# Mutating a nanobody against a peptidase M15A domain protein

The target was the Peptidase M15A C-terminal domain-containing protein from Enterobacterales.

Target sequence: MAPTPLSAHFNKEEFACNDGCGGDFDVPPELINILEIARAAFNEPIHINSGFRCVPYNHVVGGATNSFHLKAWAADIVINNVSPKKVYDYFDQTDPDKYGVIEYDTFVHIDVRAIKYHKPLN

Starting nanobody, numbered sequentially rather than by an antibody scheme: EVQLVESGGRLVRTGGSLRLSCAASGSGFGTYIMGWFRQAPGKEREVVALINPSGSIAWHADFVKGRFTISRDNAKNTVYLQMNSLKPEDTAVYYCAAISENTKKNYWGQGTQVTVSS

Backbone model:
């Protein structure tokens, strides 16, 4: 099947649930926009390790029952050649009062939640 | 990468029991989320059960809850589906899947047929 573009560099299929369930979802344009801006800022490809998660998948990966991944509002990302700390610092500095941004040792979680939550690995 | 071979599918009577096995070869079995999926003729494939790499967290679909149990034995590179109280609507090809969160690569077996007679 042909890819379903969401923007210049992101296709819907990149955000599909990792278990192959084929569950339907809608990625908010706001999430896509901040990812495109980050991609341009780093001038590097962004890999979506996890986007939408269906309930079964979210459960087995230990996700919260109210995870933003359940409605496709979140992405766990890796930016080519950029450390998770640098990715976290970018979002923390660029959007200091917006979004969920959580640093992990191998990736960064970004979501478009209503109330800011930024947590470094430290 | 991993290759998966399911076994144990057969014809059974309503109310019967069956144990499916999925043997993995290759590397990295203990790092995958493992799952059982099924597909009946003319229907979309659906998730039956998932289990995390350590085996400590499992999920089962509501339509099989209390009847089917997923488990894994990482020493034997094998995942199981214990199927009890079988119903005709459980008739399907059952597929084993290995899911790599890090690489977004999924590996599938060729399936094993389960047929439940009235």
């Amino acid at each position: 099947m042909a890819p379903t573009p969401l923007s210049a560099h992101f296709n819907k299929e990149e955000f599909a649930c990792n278990d192959g369930c084929g569950g339907d979802f809608d990625v908010p344009p706001e999430l896509i926009n901040i990812l495109e801006i980050a991609r341009a800022a780093f001038n590097e490809p962004i890999h979506i390790n996890s986007g939408f998660r269906c309930v079964p998948y979210n459960h087995v990966v230990g996700g919260a029952t109210n995870s933003f991944h359940l409605k496709a509002w979140a992405a766990d990302i890796v930016i080519n050649n950029v450390s998770p700390k640098k990715v976290y610092d970018y979002f923390d500095q660029t959007d200091p009062d917006k979004y969920g941004v959580i640093e992990y040792d191998t990736f960064v979680h970004i979501d478009v939640r209503a109330i800011k939550y930024h947590k470094p690995l430290n | 990468e991993v290759q998966l071979v399911e076994s144990g599918g057969r014809l059974v009577r309503t109310g019967g029991s069956l144990r499916l096995s999925c043997a993995a070869s290759g590397s990295g079995f203990g790092t995958y989320i493992m799952g059982w999926f099924r597909q009946a003729p003319g229907k979309e494939r659906e998730v039956v059960a998932l289990i995390n790499p350590s085996g400590s967290i499992a999920w089962h679909a509501d339509f099989v809850k209390g009847r089917f149990t997923i488990s894994r034995d990482n020493a034997k590179n094998t995942v199981y589906l214990q199927m009890n109280s079988l119903k005709p609507e459980d008739t399907a090809v059952y597929y084993c899947a290995a899911i790599s969160e890090n690489t977004k690569k999924n590996y599938w077996g060729q399936g094993t047929q389960v047929t439940v007679s009235s």

Every structure and every effect on binding described here was computed by a model, not measured.

## p.Leu50Val

The CDR2 mutation p.Leu50Val made the nanobody less likely to bind, by the model, so the starting design remained the incumbent. Leu50 had rested against the target's helical residues Pro56 and Val60. Valine is also hydrophobic but shorter, and perhaps could not reach them; the mutant had no reliable pose to confirm this.

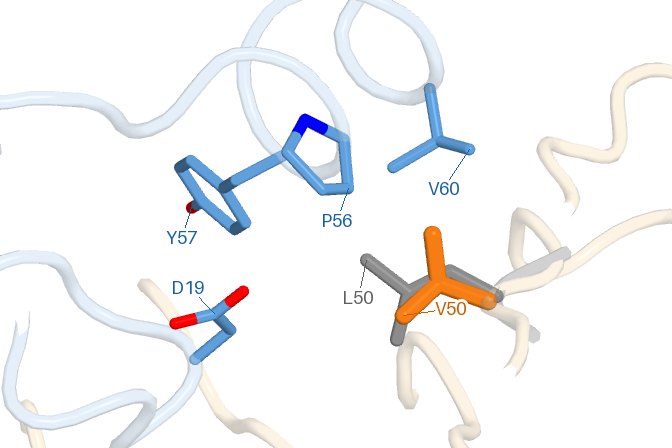
The p.Leu50Val site, with the old side chain gray, the new one orange, and target Asp19, Pro56, Tyr57 and Val60 blue. These views use one predicted model apiece and draw its polar contacts as dashes; a bond that most other predictions lack is treated as absent in the text.

## p.Ile33Val/p.Asn102Thr

Pairing p.Ile33Val in CDR1 with p.Asn102Thr in CDR3 left the predicted likelihood of binding about the same, and neither was kept. Ile33 had touched target Tyr57 and Val60, whereas the smaller valine retained only Tyr57. Residue 102 merely grazed target Asn49, both before and after.

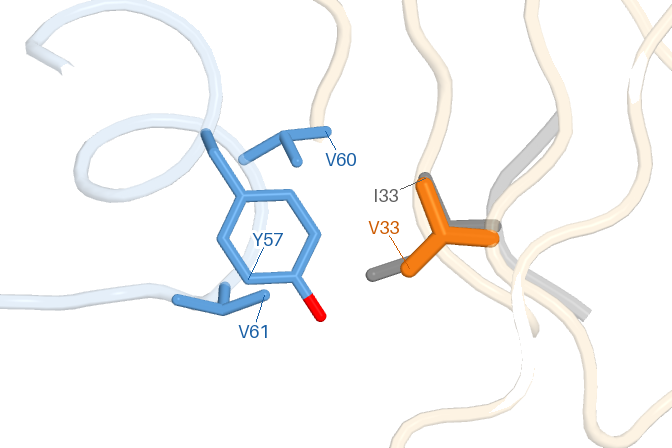
The p.Ile33Val site with target Tyr57, Val60 and Val61.

## p.Ile99Tyr

With p.Ile99Tyr in CDR3, the model judged binding less likely, and the incumbent stayed. Ile99 had lain against the target loop at Asn18 and Asp19. The mutant could not be placed confidently, but an aromatic ring may have been too bulky there.

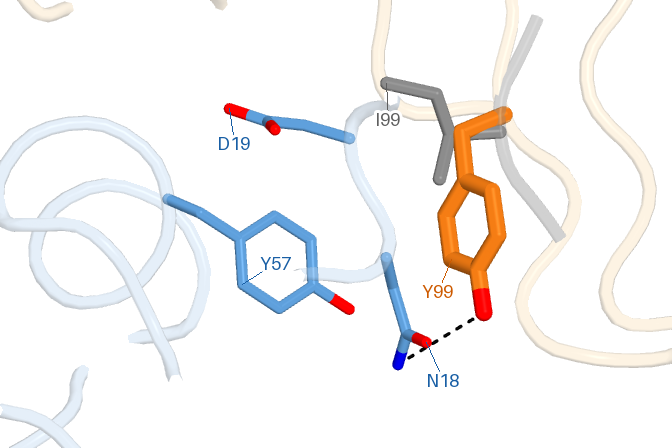
The p.Ile99Tyr site beside target Asn18, Asp19 and Tyr57.

## p.Leu50Trp

The p.Leu50Trp mutant was far less likely to bind, by the model, and was discarded. No dependable pose replaced leucine's fit against target Pro56 and Val60. Since a smaller and a larger hydrophobic residue had both lost, shape seemed to matter as well as hydrophobicity.

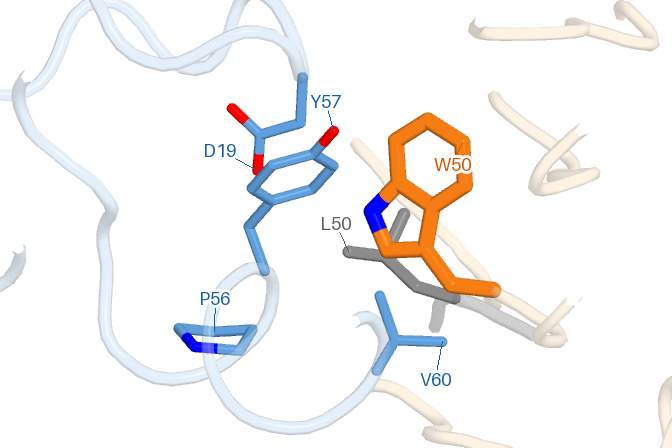
The p.Leu50Trp site with target Asp19, Pro56, Tyr57 and Val60.

## p.Asn52Trp

Predicted binding became far less likely with p.Asn52Trp in CDR2, so asparagine stayed. Asn52 had only brushed target Val60, and the mutant's placement was uncertain. A light contact need not imply spare room, and the large indole may have crowded the target helix.

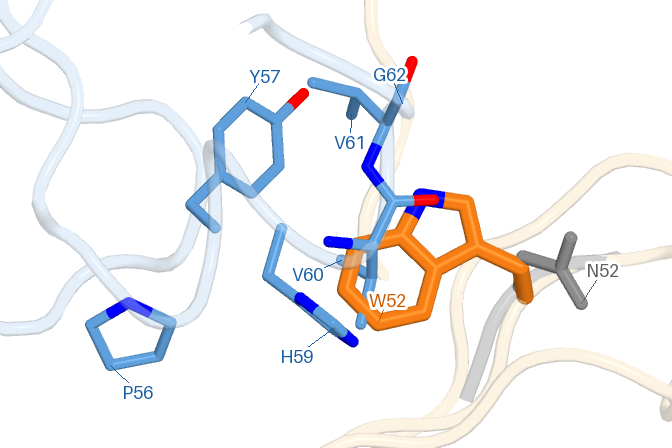
The p.Asn52Trp mutant laid onto the incumbent's pose, near target Pro56, Tyr57 and His59 to Gly62.

## p.Ile99Arg

In CDR3, p.Ile99Arg lowered the modelled chance of binding and was dropped. Arginine might seem a natural partner for target Asp19, which Ile99 had contacted along with Asn18, yet no convincing pose emerged. Like tyrosine, it may have been too large for the site.

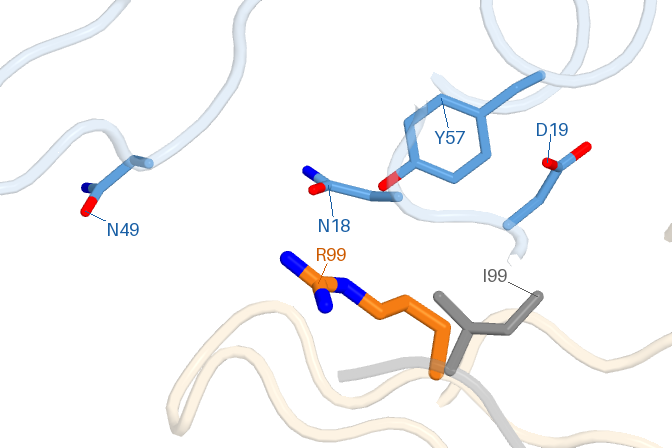
The p.Ile99Arg site with target Asn18, Asp19, Asn49 and Tyr57.

## p.Lys105Tyr

The CDR3 mutation p.Lys105Tyr made binding more likely, by the model, and this mutant became the incumbent. Neither residue at 105 touched the target consistently. Elsewhere, binder Asn102 gained a backbone hydrogen bond to target His47 and binder Lys104 settled against target Ala16, while framework Phe37 lost contact with target Asp19. Tyrosine may therefore have acted indirectly, by adjusting how CDR3 sat.

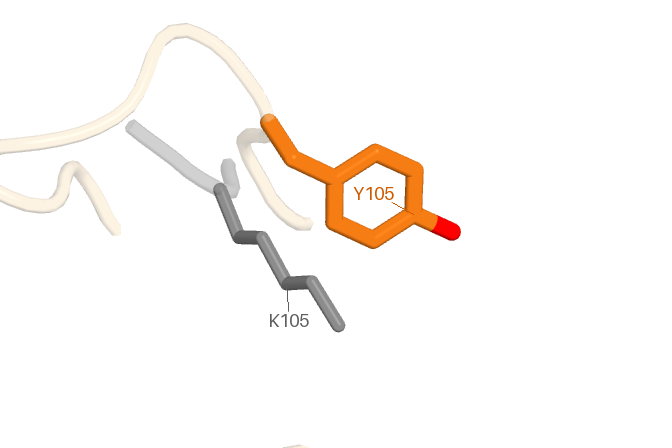
The p.Lys105Tyr site, with no target residue near enough to draw.

## p.Ile33Leu

With p.Ile33Leu in CDR1, the nanobody was far less likely to bind in the prediction, and the incumbent held. Ile33 had contacted target Tyr57 and Val60; its isomer gave no trustworthy pose. Moving the branch point outward may have spoiled the fit despite the unchanged volume.

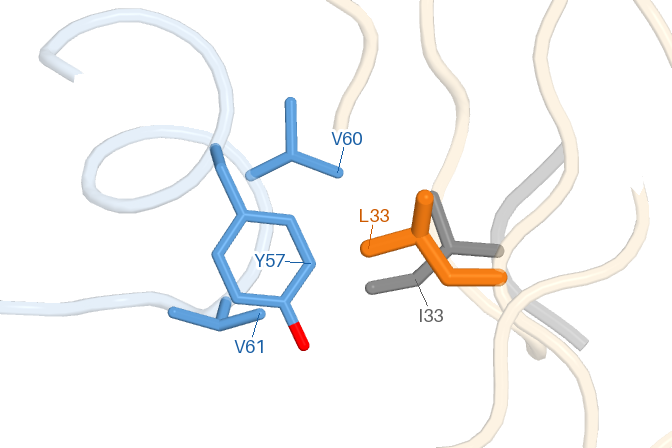
The p.Ile33Leu site beside target Tyr57, Val60 and Val61.

## p.Leu50Asp/p.Ser100Gly

The model rated p.Leu50Asp/p.Ser100Gly far less likely to bind, and both mutations were discarded. Leu50 had covered target Pro56 and Val60, while Ser100 in CDR3 had skimmed target Asn18 and Tyr57. The mutant lacked a reliable pose. Aspartate may have put charge against a nonpolar patch, and glycine may have loosened the loop, but their effects could not be separated.

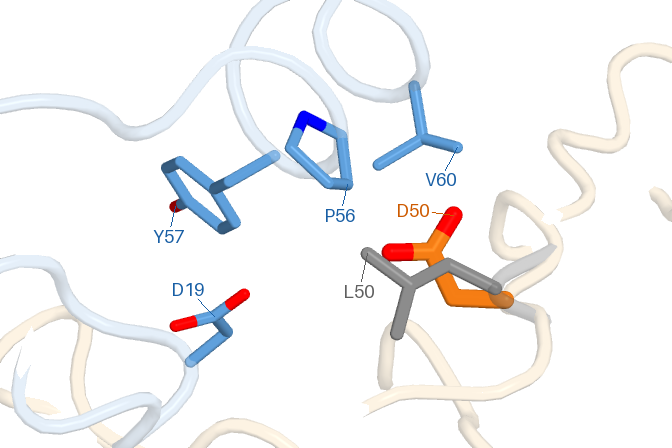
The p.Leu50Asp site, laid onto the incumbent's pose, with target Asp19, Pro56, Tyr57 and Val60.

## p.Asn52His/p.Asn102Ser

Combining p.Asn52His with p.Asn102Ser sharply reduced the predicted likelihood of binding, leaving the incumbent in place. Asn52 had lightly touched target Val60, while Asn102 had made a backbone hydrogen bond to target His47 and leaned on Asn49. The new pose was uncertain, so histidine's bulk, serine's shorter reach, or both could have been responsible.

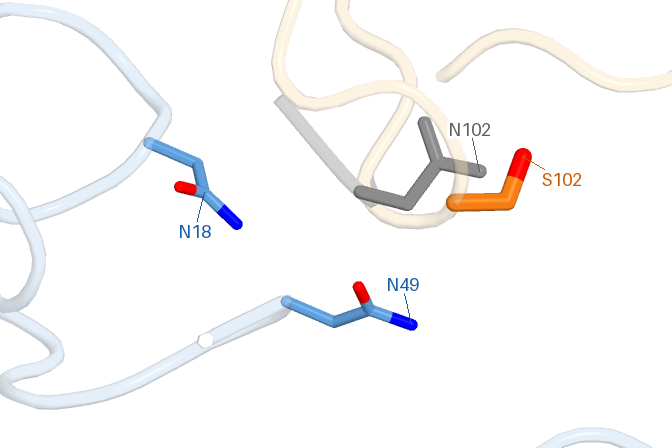
The p.Asn102Ser site with target Asn18 and Asn49.

## p.Ile33Val/p.Glu101Met

The double mutant p.Ile33Val/p.Glu101Met was more likely to bind, by the model, and became the incumbent, retaining Tyr105. Val33 kept contact with target Val60 but lost Tyr57. In CDR3, Met101 preserved glutamate's backbone hydrogen bond to target Asn18 and its contact with Val61. Methionine plausibly suited that nonpolar valine better than a charged residue did, although neither mutation was tested alone.

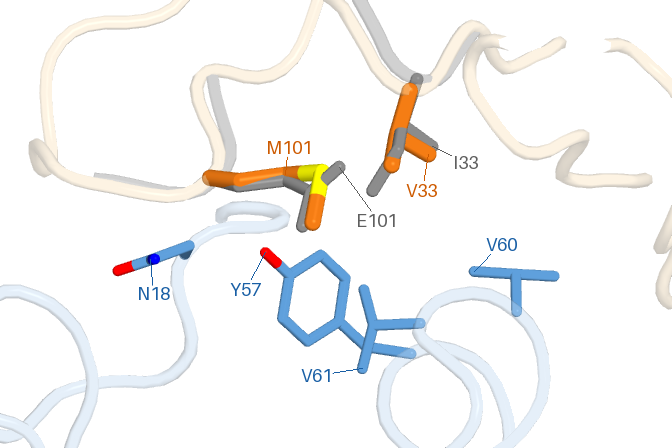
The p.Ile33Val/p.Glu101Met sites with target Asn18, Tyr57, Val60 and Val61.

## p.Leu50Asp/p.Asn102Thr

For p.Leu50Asp/p.Asn102Thr, binding was predicted to be far less likely, and the pair was rejected. Asp50 still touched target Val60 but lost Pro56 and sat close to the target's negatively charged Asp19. Thr102 kept the backbone hydrogen bond to target His47 and added contact with Asn49. Charge repulsion and lost packing at position 50 offered the likelier explanation.

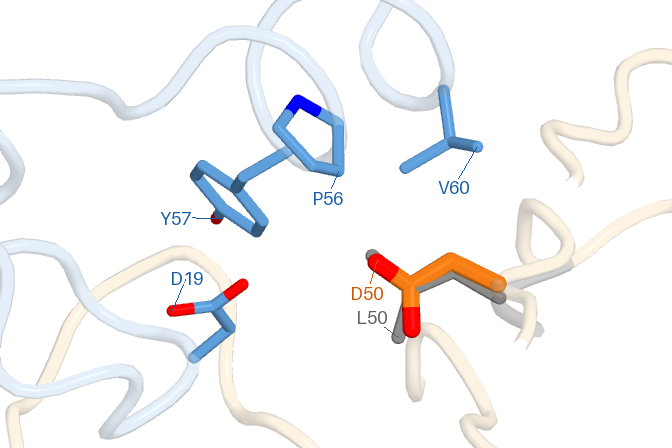
The p.Leu50Asp site beside target Asp19, Pro56, Tyr57 and Val60.

## p.Met101Asp

Introducing p.Met101Asp left the nanobody far less likely to bind, by the model, so methionine stayed. Met101 had bonded through the backbone to target Asn18 and rested on Val61; the mutant could not be positioned reliably. Aspartate is charged and shorter than either methionine or the original glutamate, so it probably covered that valine poorly.

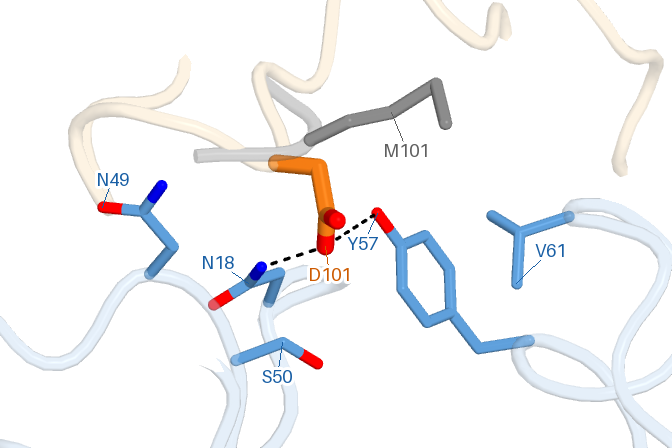
The p.Met101Asp site with target Asn18, Asn49, Ser50, Tyr57 and Val61.

## p.Asn102Thr

On its own, p.Asn102Thr raised the modelled likelihood of binding and joined the incumbent. The backbone hydrogen bond to target His47 persisted, and threonine added packing against Asn49 on the same strand, perhaps helped by its branched shape. This result also pointed to Asp50 as the liability in p.Leu50Asp/p.Asn102Thr.

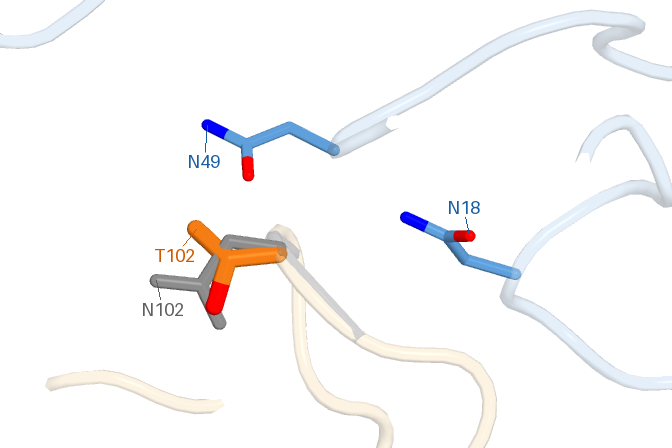
The p.Asn102Thr site beside target Asn18 and Asn49.

## p.Lys104Ser

The model found the CDR3 mutant p.Lys104Ser far less likely to bind, and lysine was retained. Lys104 had hydrogen-bonded to target Asn18 and the backbones of Glu14 and Ile48, while lying against Ala16 and Asn18. Serine only grazed target Glu13 and Asn18, apparently too short to bridge these segments.

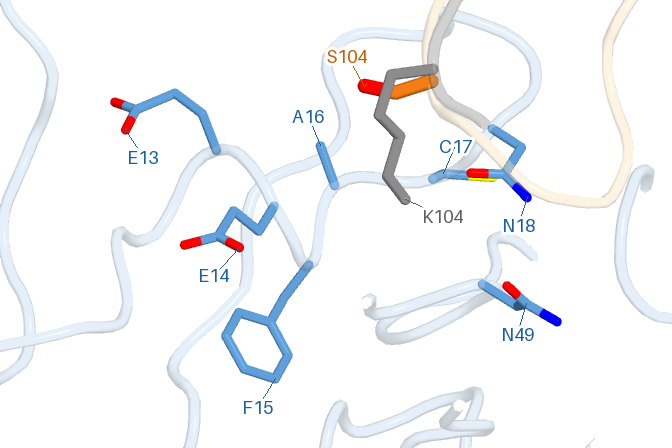
The p.Lys104Ser site with target Glu13 to Asn18 and Asn49.

## p.Leu50Trp in the updated incumbent

Retested in this background, p.Leu50Trp again made predicted binding far less likely and was not kept. Leucine had still occupied target Pro56 and Val60, and tryptophan again yielded no credible pose. The intervening mutations had apparently made no room for it.

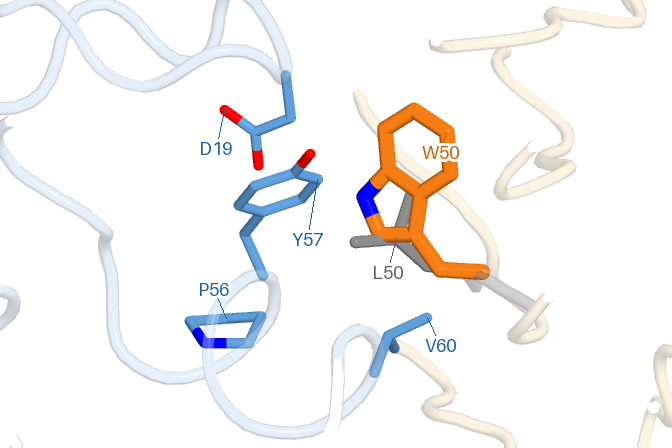
The p.Leu50Trp site near target Asp19, Pro56, Tyr57 and Val60.

## p.Thr102Ala

With p.Thr102Ala, binding was less likely, by the model, and threonine stayed. Alanine lost the backbone hydrogen bond to target His47 and made only glancing contact with Asn18, Ile48 and Asn49. Threonine's packing against Asn49 may have helped hold the backbone in bonding position.

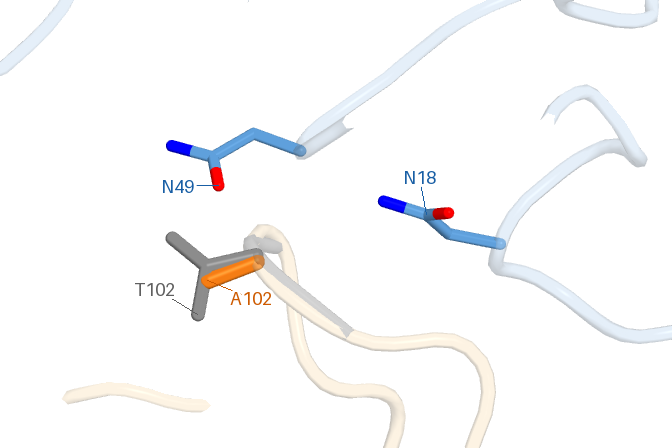
The p.Thr102Ala site with target Asn18 and Asn49.

## The final design and the target's preferences

The best design carried p.Ile33Val/p.Glu101Met/p.Asn102Thr/p.Lys105Tyr and was far more likely to bind than the start, by the model.

Final sequence: EVQLVESGGRLVRTGGSLRLSCAASGSGFGTYVMGWFRQAPGKEREVVALINPSGSIAWHADFVKGRFTISRDNAKNTVYLQMNSLKPEDTAVYYCAAISMTTKYNYWGQGTQVTVSS

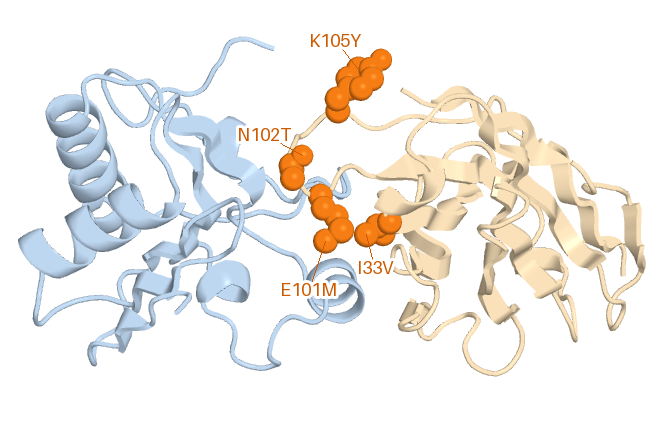
The final complex, with the target pale blue, the binder pale orange and the mutated side chains as orange spheres.

The confidently predicted interface had two parts. In the first, binder Val33, Leu50, Asn52, Ile57 and Trp59 covered the target helix at Pro56, His59 and Val60, and binder Ala58 added a backbone hydrogen bond to His59. Here the predictions favored leucine at 50 and a β-branched residue, valine or isoleucine, at 33. Binder positions 57 to 59 were never varied.

In the second, CDR3 engaged the target's Asn18 loop and the strand from His47 to Asn49. The predictions favored compact isoleucine at 99, methionine at 101 (introduced with Val33) against target Val61, threonine at 102 and a long, hydrogen-bonding lysine at 104. Tyrosine at 105 helped without steady contact, while Asn106, which bonded to the target's Asn18 backbone, went untested.

Among the residues tried, the predictions argued against resizing position 50 or making it acidic, and against leucine at 33, bulky residues at 52 or 99, aspartate at 101, and shortened side chains at 102 or 104.